Researcher: The target is a SnoaL-like domain-containing protein.

Its sequence is: MRRKIIEQFVEAINQQNVPQLIEMMAEDFQFIDTYGKSENKEAMKSGWPGYFEWFPDYQIEIEEYLANESCAVLIGRASGSYLGQAEKQWALPAAWKVVAADQQIKIWQVFCDSKKQLDSMK

The starting minibinder is: SIKEIIMTEEEQDELDIILEALTDLKKAYEEVVKNGGKDSKKAKKLYRSLDYLYADLNGFFDYVIERNNQ

Co-folded model of the target and the binder:
Amino acid sequence: MRRKIIEQFVEAINQQNVPQLIEMMAEDFQFIDTYGKSENKEAMKSGWPGYFEWFPDYQIEIEEYLANESCAVLIGRASGSYLGQAEKQWALPAAWKVVAADQQIKIWQVFCDSKKQLDSMK
Amino acid sequence: SIKEIIMTEEEQDELDIILEALTDLKKAYEEVVKNGGKDSKKAKKLYRSLDYLYADLNGFFDYVIERNNQ
């Protein structure tokens, strides 16, 4: 069931469970960042651990789940703290466009205003 | 538990247009900030446009959610 797979992927993100994320990504997986830049599965094998090194407490909270036959759109919030430092905490609204097929995630596309997150890294 | 809301094809098409516009505008904003700083007149104008587009996206989400409740 597509929704269950997507929810398991979100849970793996919230647990920073990189092995699970890689297993759930399709061979043609694409991560698309908020600037439209695409990274494939091989790149994200390094990308997920690198991101969780910056934000070891990264969390996604899903507030709405929209879907049709081809995709799902998750609406909610993301939060983290740069290098886990409380004074560098950020939180922001976000949306994700997700395509899942064959028990795997094919596309994970992020839409957010990343200014607060980037500012936390200074 | 969060209800699954089914989008129509027309709603998905509208969403894709909004999201593509948001991506393009954010890319343009970051380039302007890189070249002239966040306090430049052009950067401030683009940021305001980003605010409007985020509002359009949120309005779209509210519309779909409200339709589902009717």

Modeller: Every structure and every effect on binding here comes from computation, and none from measurement.

Researcher: The first trial changes binder isoleucine 5 to leucine and leucine 15 to phenylalanine. Ile5, in a loop, forms backbone hydrogen bonds with target Tyr65 and Ala67 and rests on Leu66. Leu15, in the first helix, grazes target Val73.

Modeller: The variant ranks about the same, so the starting design stays. Leu5 keeps those contacts, and Phe15 lies against target Val73 and Lys97. Backbone bonds need no particular side chain, which may explain the tolerance at position 5.

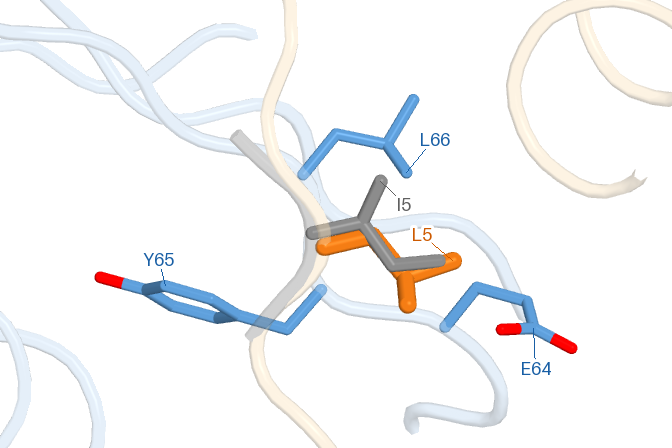
Binder isoleucine 5 to leucine beside target Glu64, Tyr65 and Leu66, with the old side chain gray, the new one orange and target residues blue. The close-ups each come from a single predicted structure, whose polar contacts are dashed; some don't hold up in repeat predictions, and the text doesn't count them.

Researcher: What about isoleucine 2 to leucine with tyrosine 54 to phenylalanine? Loop residue Ile2 hydrogen-bonds through its backbone to target Arg3 and touches Ile62, Glu63 and Glu64. Tyr54, in the second helix, hydrogen-bonds to the backbone of target Cys112 and Asp113.

Modeller: That ranks far worse and is dropped. No reliable binding arrangement emerges, so there are no contacts to show which change is responsible.

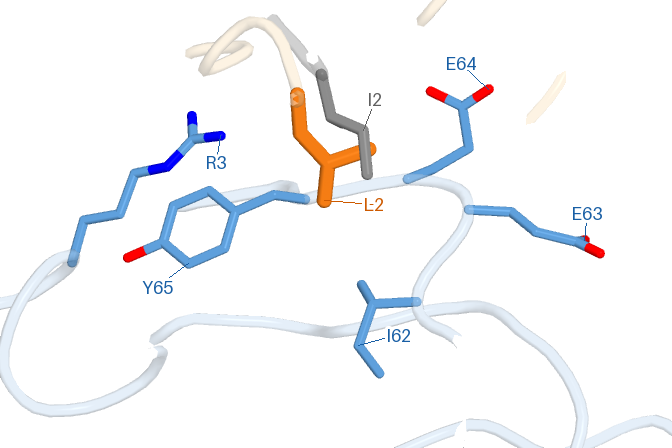
Isoleucine 2 to leucine, near target Arg3 and Ile62 through Tyr65.

Researcher: Next come glutamine 12 to leucine and tyrosine 54 to leucine. Gln12, in the first helix, hydrogen-bonds to target Asn68, while Tyr54 sits against target Cys112 and Asp113.

Modeller: The pair is computed to be roughly neutral and is not kept. Both positions lose their hydrogen bonds, but Leu12 meets target Cys71 and Leu54 meets Asp113. Binder Thr23 and Leu50 also pick up target Tyr35, so new contacts may offset the losses.

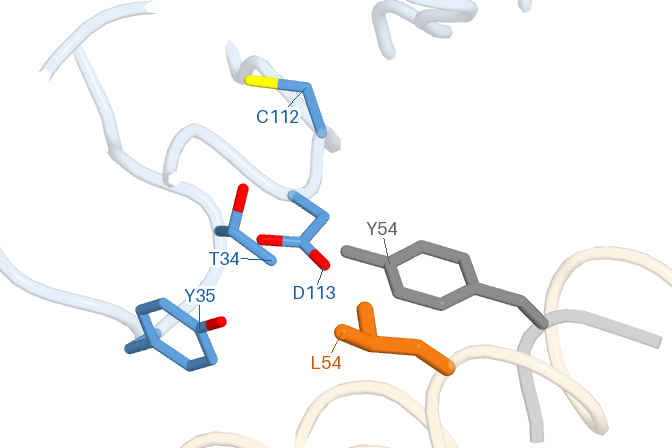
Tyrosine 54 to leucine, with target Thr34, Tyr35, Cys112 and Asp113.

Researcher: And glutamate 4 to valine with isoleucine 6 to methionine? Both are in the loop, where Glu4 leans on target Tyr65 and Ala67, and Ile6 only brushes Ala67.

Modeller: This is predicted to destabilize the complex greatly, so the starting design stands. The binder cannot be placed with confidence, and the earlier contacts don't reveal why.

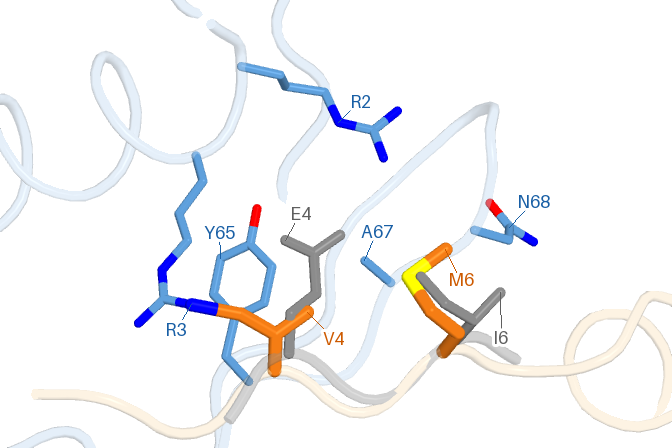
Glutamate 4 to valine and isoleucine 6 to methionine, near target Tyr65, Ala67 and Asn68.

Researcher: How about isoleucine 2 to valine and lysine 26 to asparagine? Ile2 lies along target Ile62 through Glu64, and Lys26, in the first helix, touches target Thr34 and Tyr35.

Modeller: It ranks better and becomes the best design so far. Val2 keeps the backbone bond to target Arg3 and now touches Glu63, Glu64 and Tyr65. Asn26 still meets target Thr34 and Tyr35. Smaller side chains may fit these spots more easily, though neither change can be credited alone.

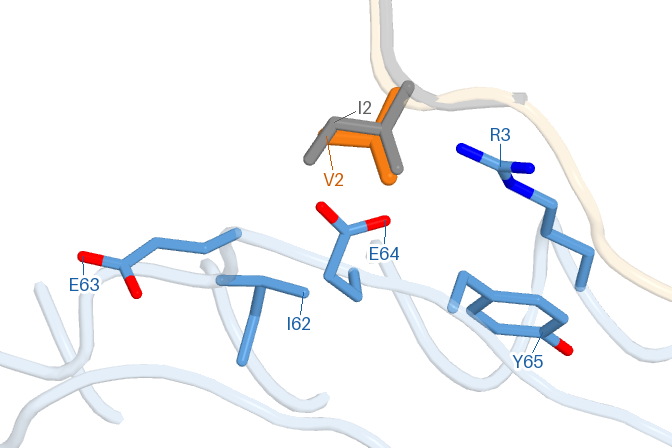
Isoleucine 2 to valine, beside target Arg3 and Ile62 through Tyr65.

Researcher: On that design, the next trial changes methionine 7 to tryptophan and isoleucine 65 to histidine. Loop residue Met7 touches target Leu66 and pairs backbones with Ala67. Ile65, in the second helix, rests on target Glu64.

Modeller: The result is computed to be highly unfavorable and is discarded. With no dependable pose, the effects of the two new rings cannot be told apart.

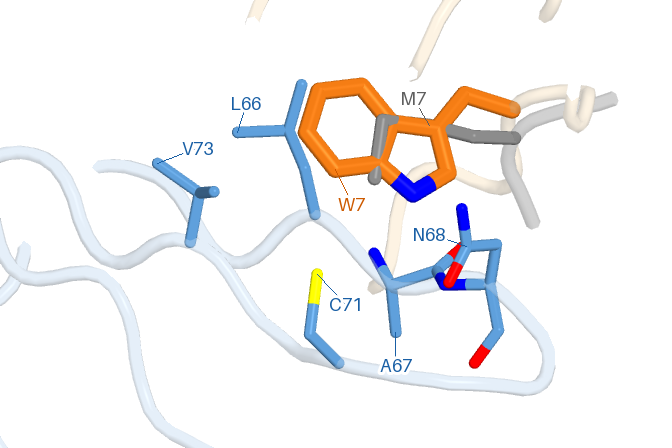
Methionine 7 to tryptophan, among target Leu66, Ala67, Asn68, Cys71 and Val73.

Researcher: What of valine 2 to methionine with leucine 15 to histidine? Val2 contacts target Arg3 and Glu63 through Tyr65, and Leu15 now sits against target Val73.

Modeller: It ranks far worse and is set aside, with no convincing bound structure. Polar histidine may suit the nonpolar Val73 poorly, but the methionine could also be responsible.

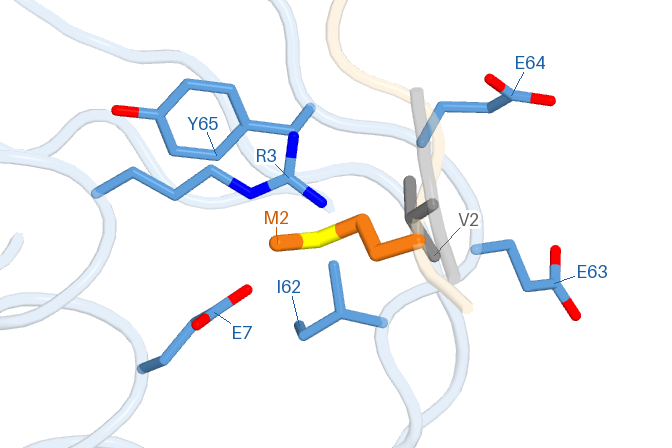
Valine 2 to methionine, near target Arg3, Glu7 and Ile62 through Tyr65.

Researcher: Then glutamate 4 to methionine and glutamate 30 to glutamine? Glu4 touches target Tyr65 and Ala67, and Glu30, in the first helix, touches target Tyr35.

Modeller: The ranking is essentially unchanged, and neither is adopted. Both new residues keep the same partners, which suggests that these contacts don't depend on negative charge.

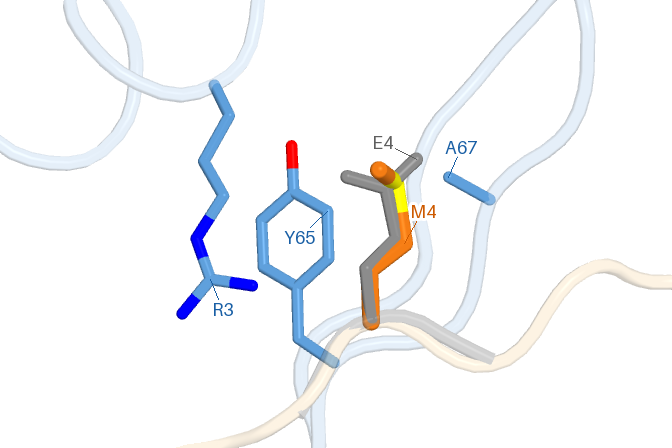
Glutamate 4 to methionine, with target Arg3, Tyr65 and Ala67.

Researcher: Now methionine 7 to tryptophan comes with asparagine 26 to serine. Met7 lies on target Leu66 and Ala67, and Asn26 on target Thr34 and Tyr35.

Modeller: This is predicted to destabilize the complex, so it is dropped. Trp7 keeps the backbone bond to target Ala67 and touches Leu66, Asn68 and Val73, while Ser26 bonds to the backbone of target Thr34. Binder Gln12 and Glu30 lose their packing against target Asn68 and Tyr35, respectively, which may be the cost. Since tryptophan can be accommodated here, His65 may have contributed to the earlier loss of a pose.

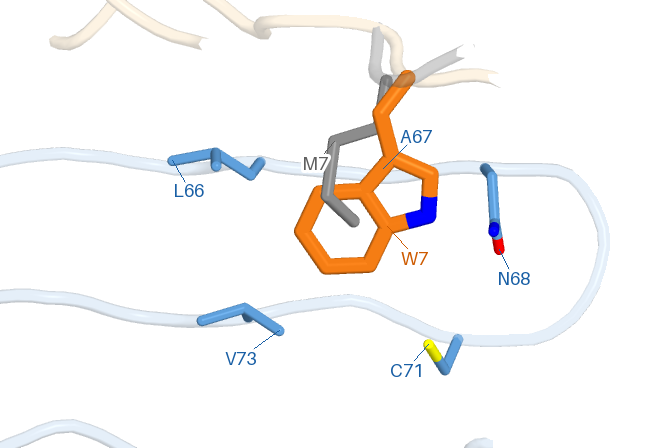
Methionine 7 to tryptophan, beside target Leu66, Ala67, Asn68 and Val73.

Researcher: What happens with leucine 15 to tyrosine and phenylalanine 61 to methionine? Leu15 touches target Val73. Phe61, in the second helix, covers target Leu66, Val73, Ile75 and Ala95.

Modeller: The variant ranks worse and is not kept. Tyr15 meets target Leu66 instead, and Met61 reaches Glu64 and Ile75. A flexible methionine probably covers this hydrophobic patch less well than a broad ring, although the tyrosine may share the blame.

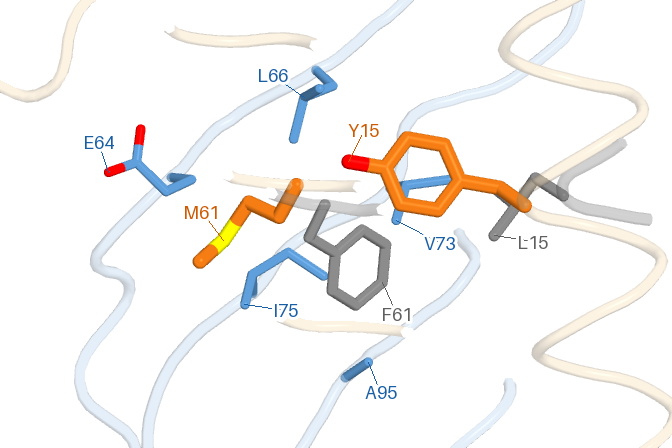
Phenylalanine 61 to methionine and leucine 15 to tyrosine, with target Glu64, Leu66, Val73, Ile75 and Ala95.

Researcher: And leucine 15 to proline with threonine 23 to valine? Both are in the first helix, Leu15 against target Val73 and Thr23 skimming target Thr34, Tyr35, Gly36, Gln109 and Phe111.

Modeller: They are computed to be very unfavorable and are rejected. No trustworthy pose results. Proline lacks the backbone hydrogen that a helix uses for bonding, so it may disrupt this one, though its effect isn't isolated.

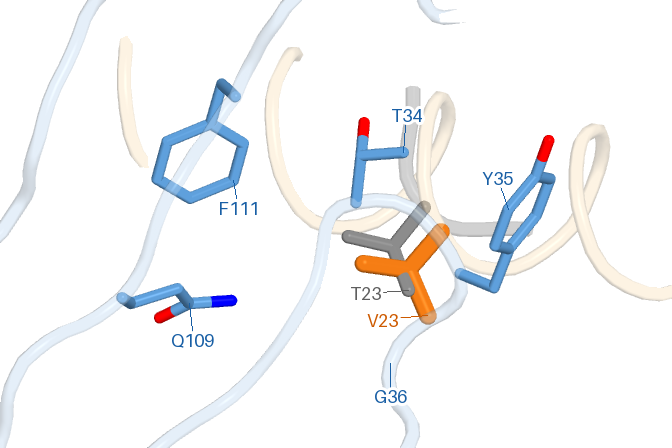
Threonine 23 to valine, near target Thr34, Tyr35, Gly36, Gln109 and Phe111.

Researcher: How do leucine 15 to glutamate and tyrosine 29 to glutamine fare? Leu15 rests on target Val73, and Tyr29, further along the helix, just reaches target Lys115.

Modeller: They rank far worse, leaving the best design so far in place. The binder's position becomes uncertain. Putting a charge beside the nonpolar Val73 is plausibly costly, and losing the tyrosine ring may matter too.

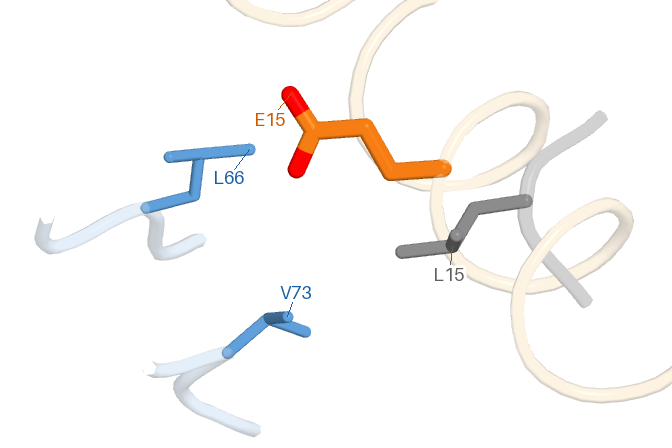
Leucine 15 to glutamate, with the variant laid onto the earlier design's pose beside target Leu66 and Val73.

Researcher: What about isoleucine 5 to valine and leucine 19 to phenylalanine? Ile5 pairs backbones with target Tyr65 and Ala67 and touches Leu66. Leu19, in the first helix, touches target Phe111.

Modeller: The pair is predicted to stabilize the complex greatly, and both carry forward. Val5 preserves the loop's contacts, while Phe19 spans target Val73, Lys97 and Phe111. Binder Met7 gains target Val73, Gln12 shifts its packing to target Cys71, and Tyr47 hydrogen-bonds to target Asp113. The larger ring probably fills the hydrophobic surface better, and valine suits an extended backbone, so either could contribute.

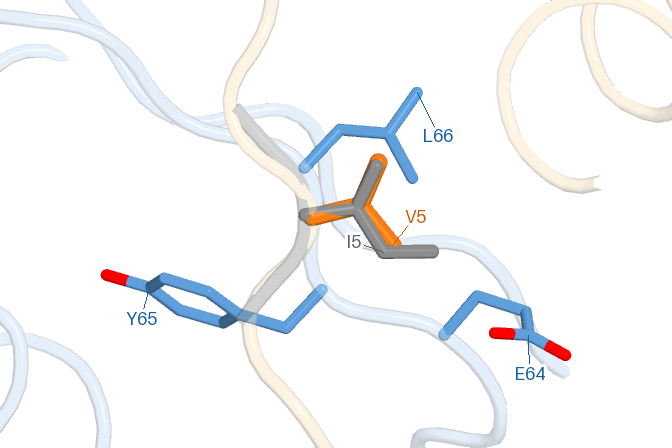
Isoleucine 5 to valine, alongside target Glu64, Tyr65 and Leu66.

Researcher: From there, the changes are glycine 36 to lysine and tyrosine 54 to leucine. Binder Gly36, in the first helix, has no steady target partner. Tyr54 bonds to the backbone of target Cys112 and touches Asp113.

Modeller: This is computed to be favorable and becomes the best design so far. Lys36 still has no steady partner, and Leu54 touches target Asp113. Binder Asn26 gains hydrogen bonds to target Thr34 and the Cys112 backbone, and Leu22 meets target Phe111, though Phe19 leaves target Lys97. The smaller leucine may let Asn26 take over the tyrosine's bond. That would fit its neutral showing when position 26 was lysine, but the accompanying changes differ too.

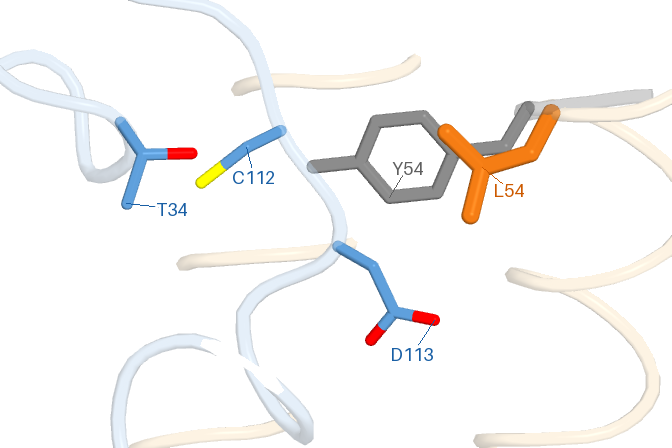
Tyrosine 54 to leucine, beside target Thr34, Cys112 and Asp113.

Researcher: And valine 2 to glycine with glutamate 9 to lysine? Val2 bonds to target Arg3 and touches Glu63 and Glu64. Glu9, in the first helix, makes no lasting target contact.

Modeller: It ranks about level and is not adopted. Gly2 retains only the backbone bond, and Lys9 grazes target Asn68. Side-chain packing at position 2 therefore seems dispensable.

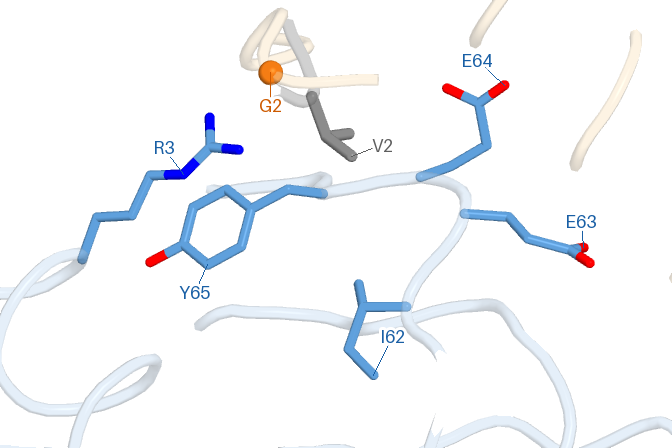
Valine 2 to glycine, near target Arg3 and Ile62 through Tyr65.

Researcher: What of phenylalanine 19 to isoleucine with leucine 22 to phenylalanine? Phe19 lies on target Val73 and Phe111, and Leu22, a helical turn away, also touches Phe111.

Modeller: That is predicted to destabilize the complex severely and is dropped. Ile19 touches target Lys97 and Phe111 but misses Val73. Phe22 meets target Thr34, which loses its hydrogen bond with binder Asn26. Moving the ring may both uncover the hydrophobic patch and crowd the polar site beside it.

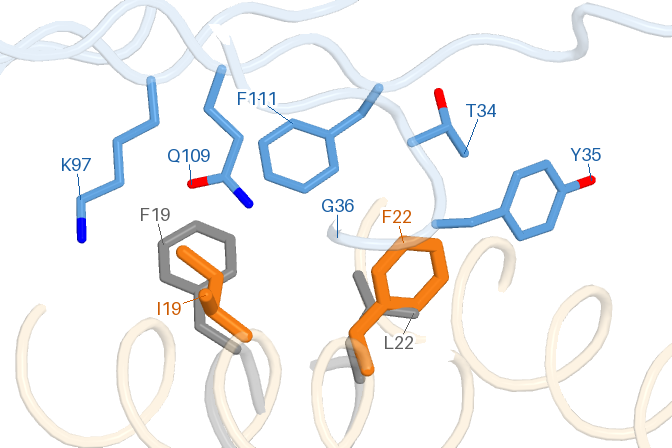
Phenylalanine 19 to isoleucine and leucine 22 to phenylalanine, with the old binder laid onto the new pose near target Thr34, Tyr35, Lys97 and Phe111.

Researcher: Which design is best overall?

Modeller: The one carrying Val2, Val5, Phe19, Asn26, Lys36 and Leu54. It ranks far better than the start, and its interface is predicted with confidence.

Its sequence is: SVKEVIMTEEEQDELDIIFEALTDLNKAYEEVVKNKGKDSKKAKKLYRSLDYLLADLNGFFDYVIERNNQ

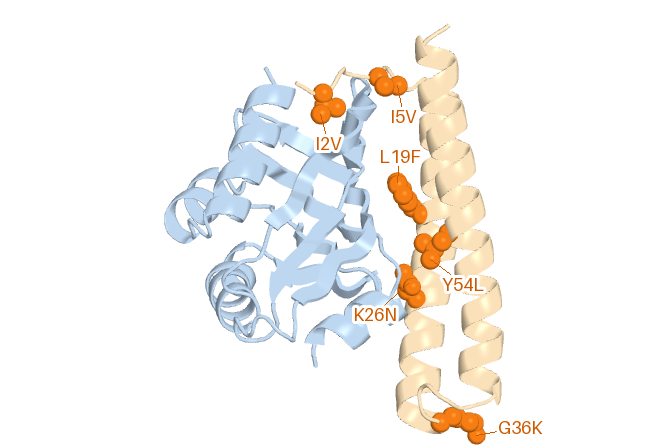
The whole final complex, with the target pale blue, the binder pale orange and side chains that differ from the start as orange spheres.

Researcher: What does this target want from a binder?

Modeller: The predictions favor a loop whose backbone, at positions 5 and 7, pairs with the target strand at Tyr65 and Ala67, with valine and methionine covering Leu66. They favor phenylalanines at binder positions 19 and 61, supported by Leu22, over target Val73, Ile75, Ala95 and Phe111.

Around that hydrophobic core, the favored design places polar partners: binder Gln12 with target Asn68, Asp16 in a salt bridge with target Lys97, and Tyr47 with target Asp113. Binder Asn26 bonds to target Thr34, Cys112 and Ser114, with leucine at binder position 54 nearby.

Changes came in pairs, so cautions about single residues are inferences. The predictions disfavor variants with proline, glutamate or histidine at 15, tryptophan at 7, or leucine or methionine at 2, and those that give up the aromatic ring at 19 or 61.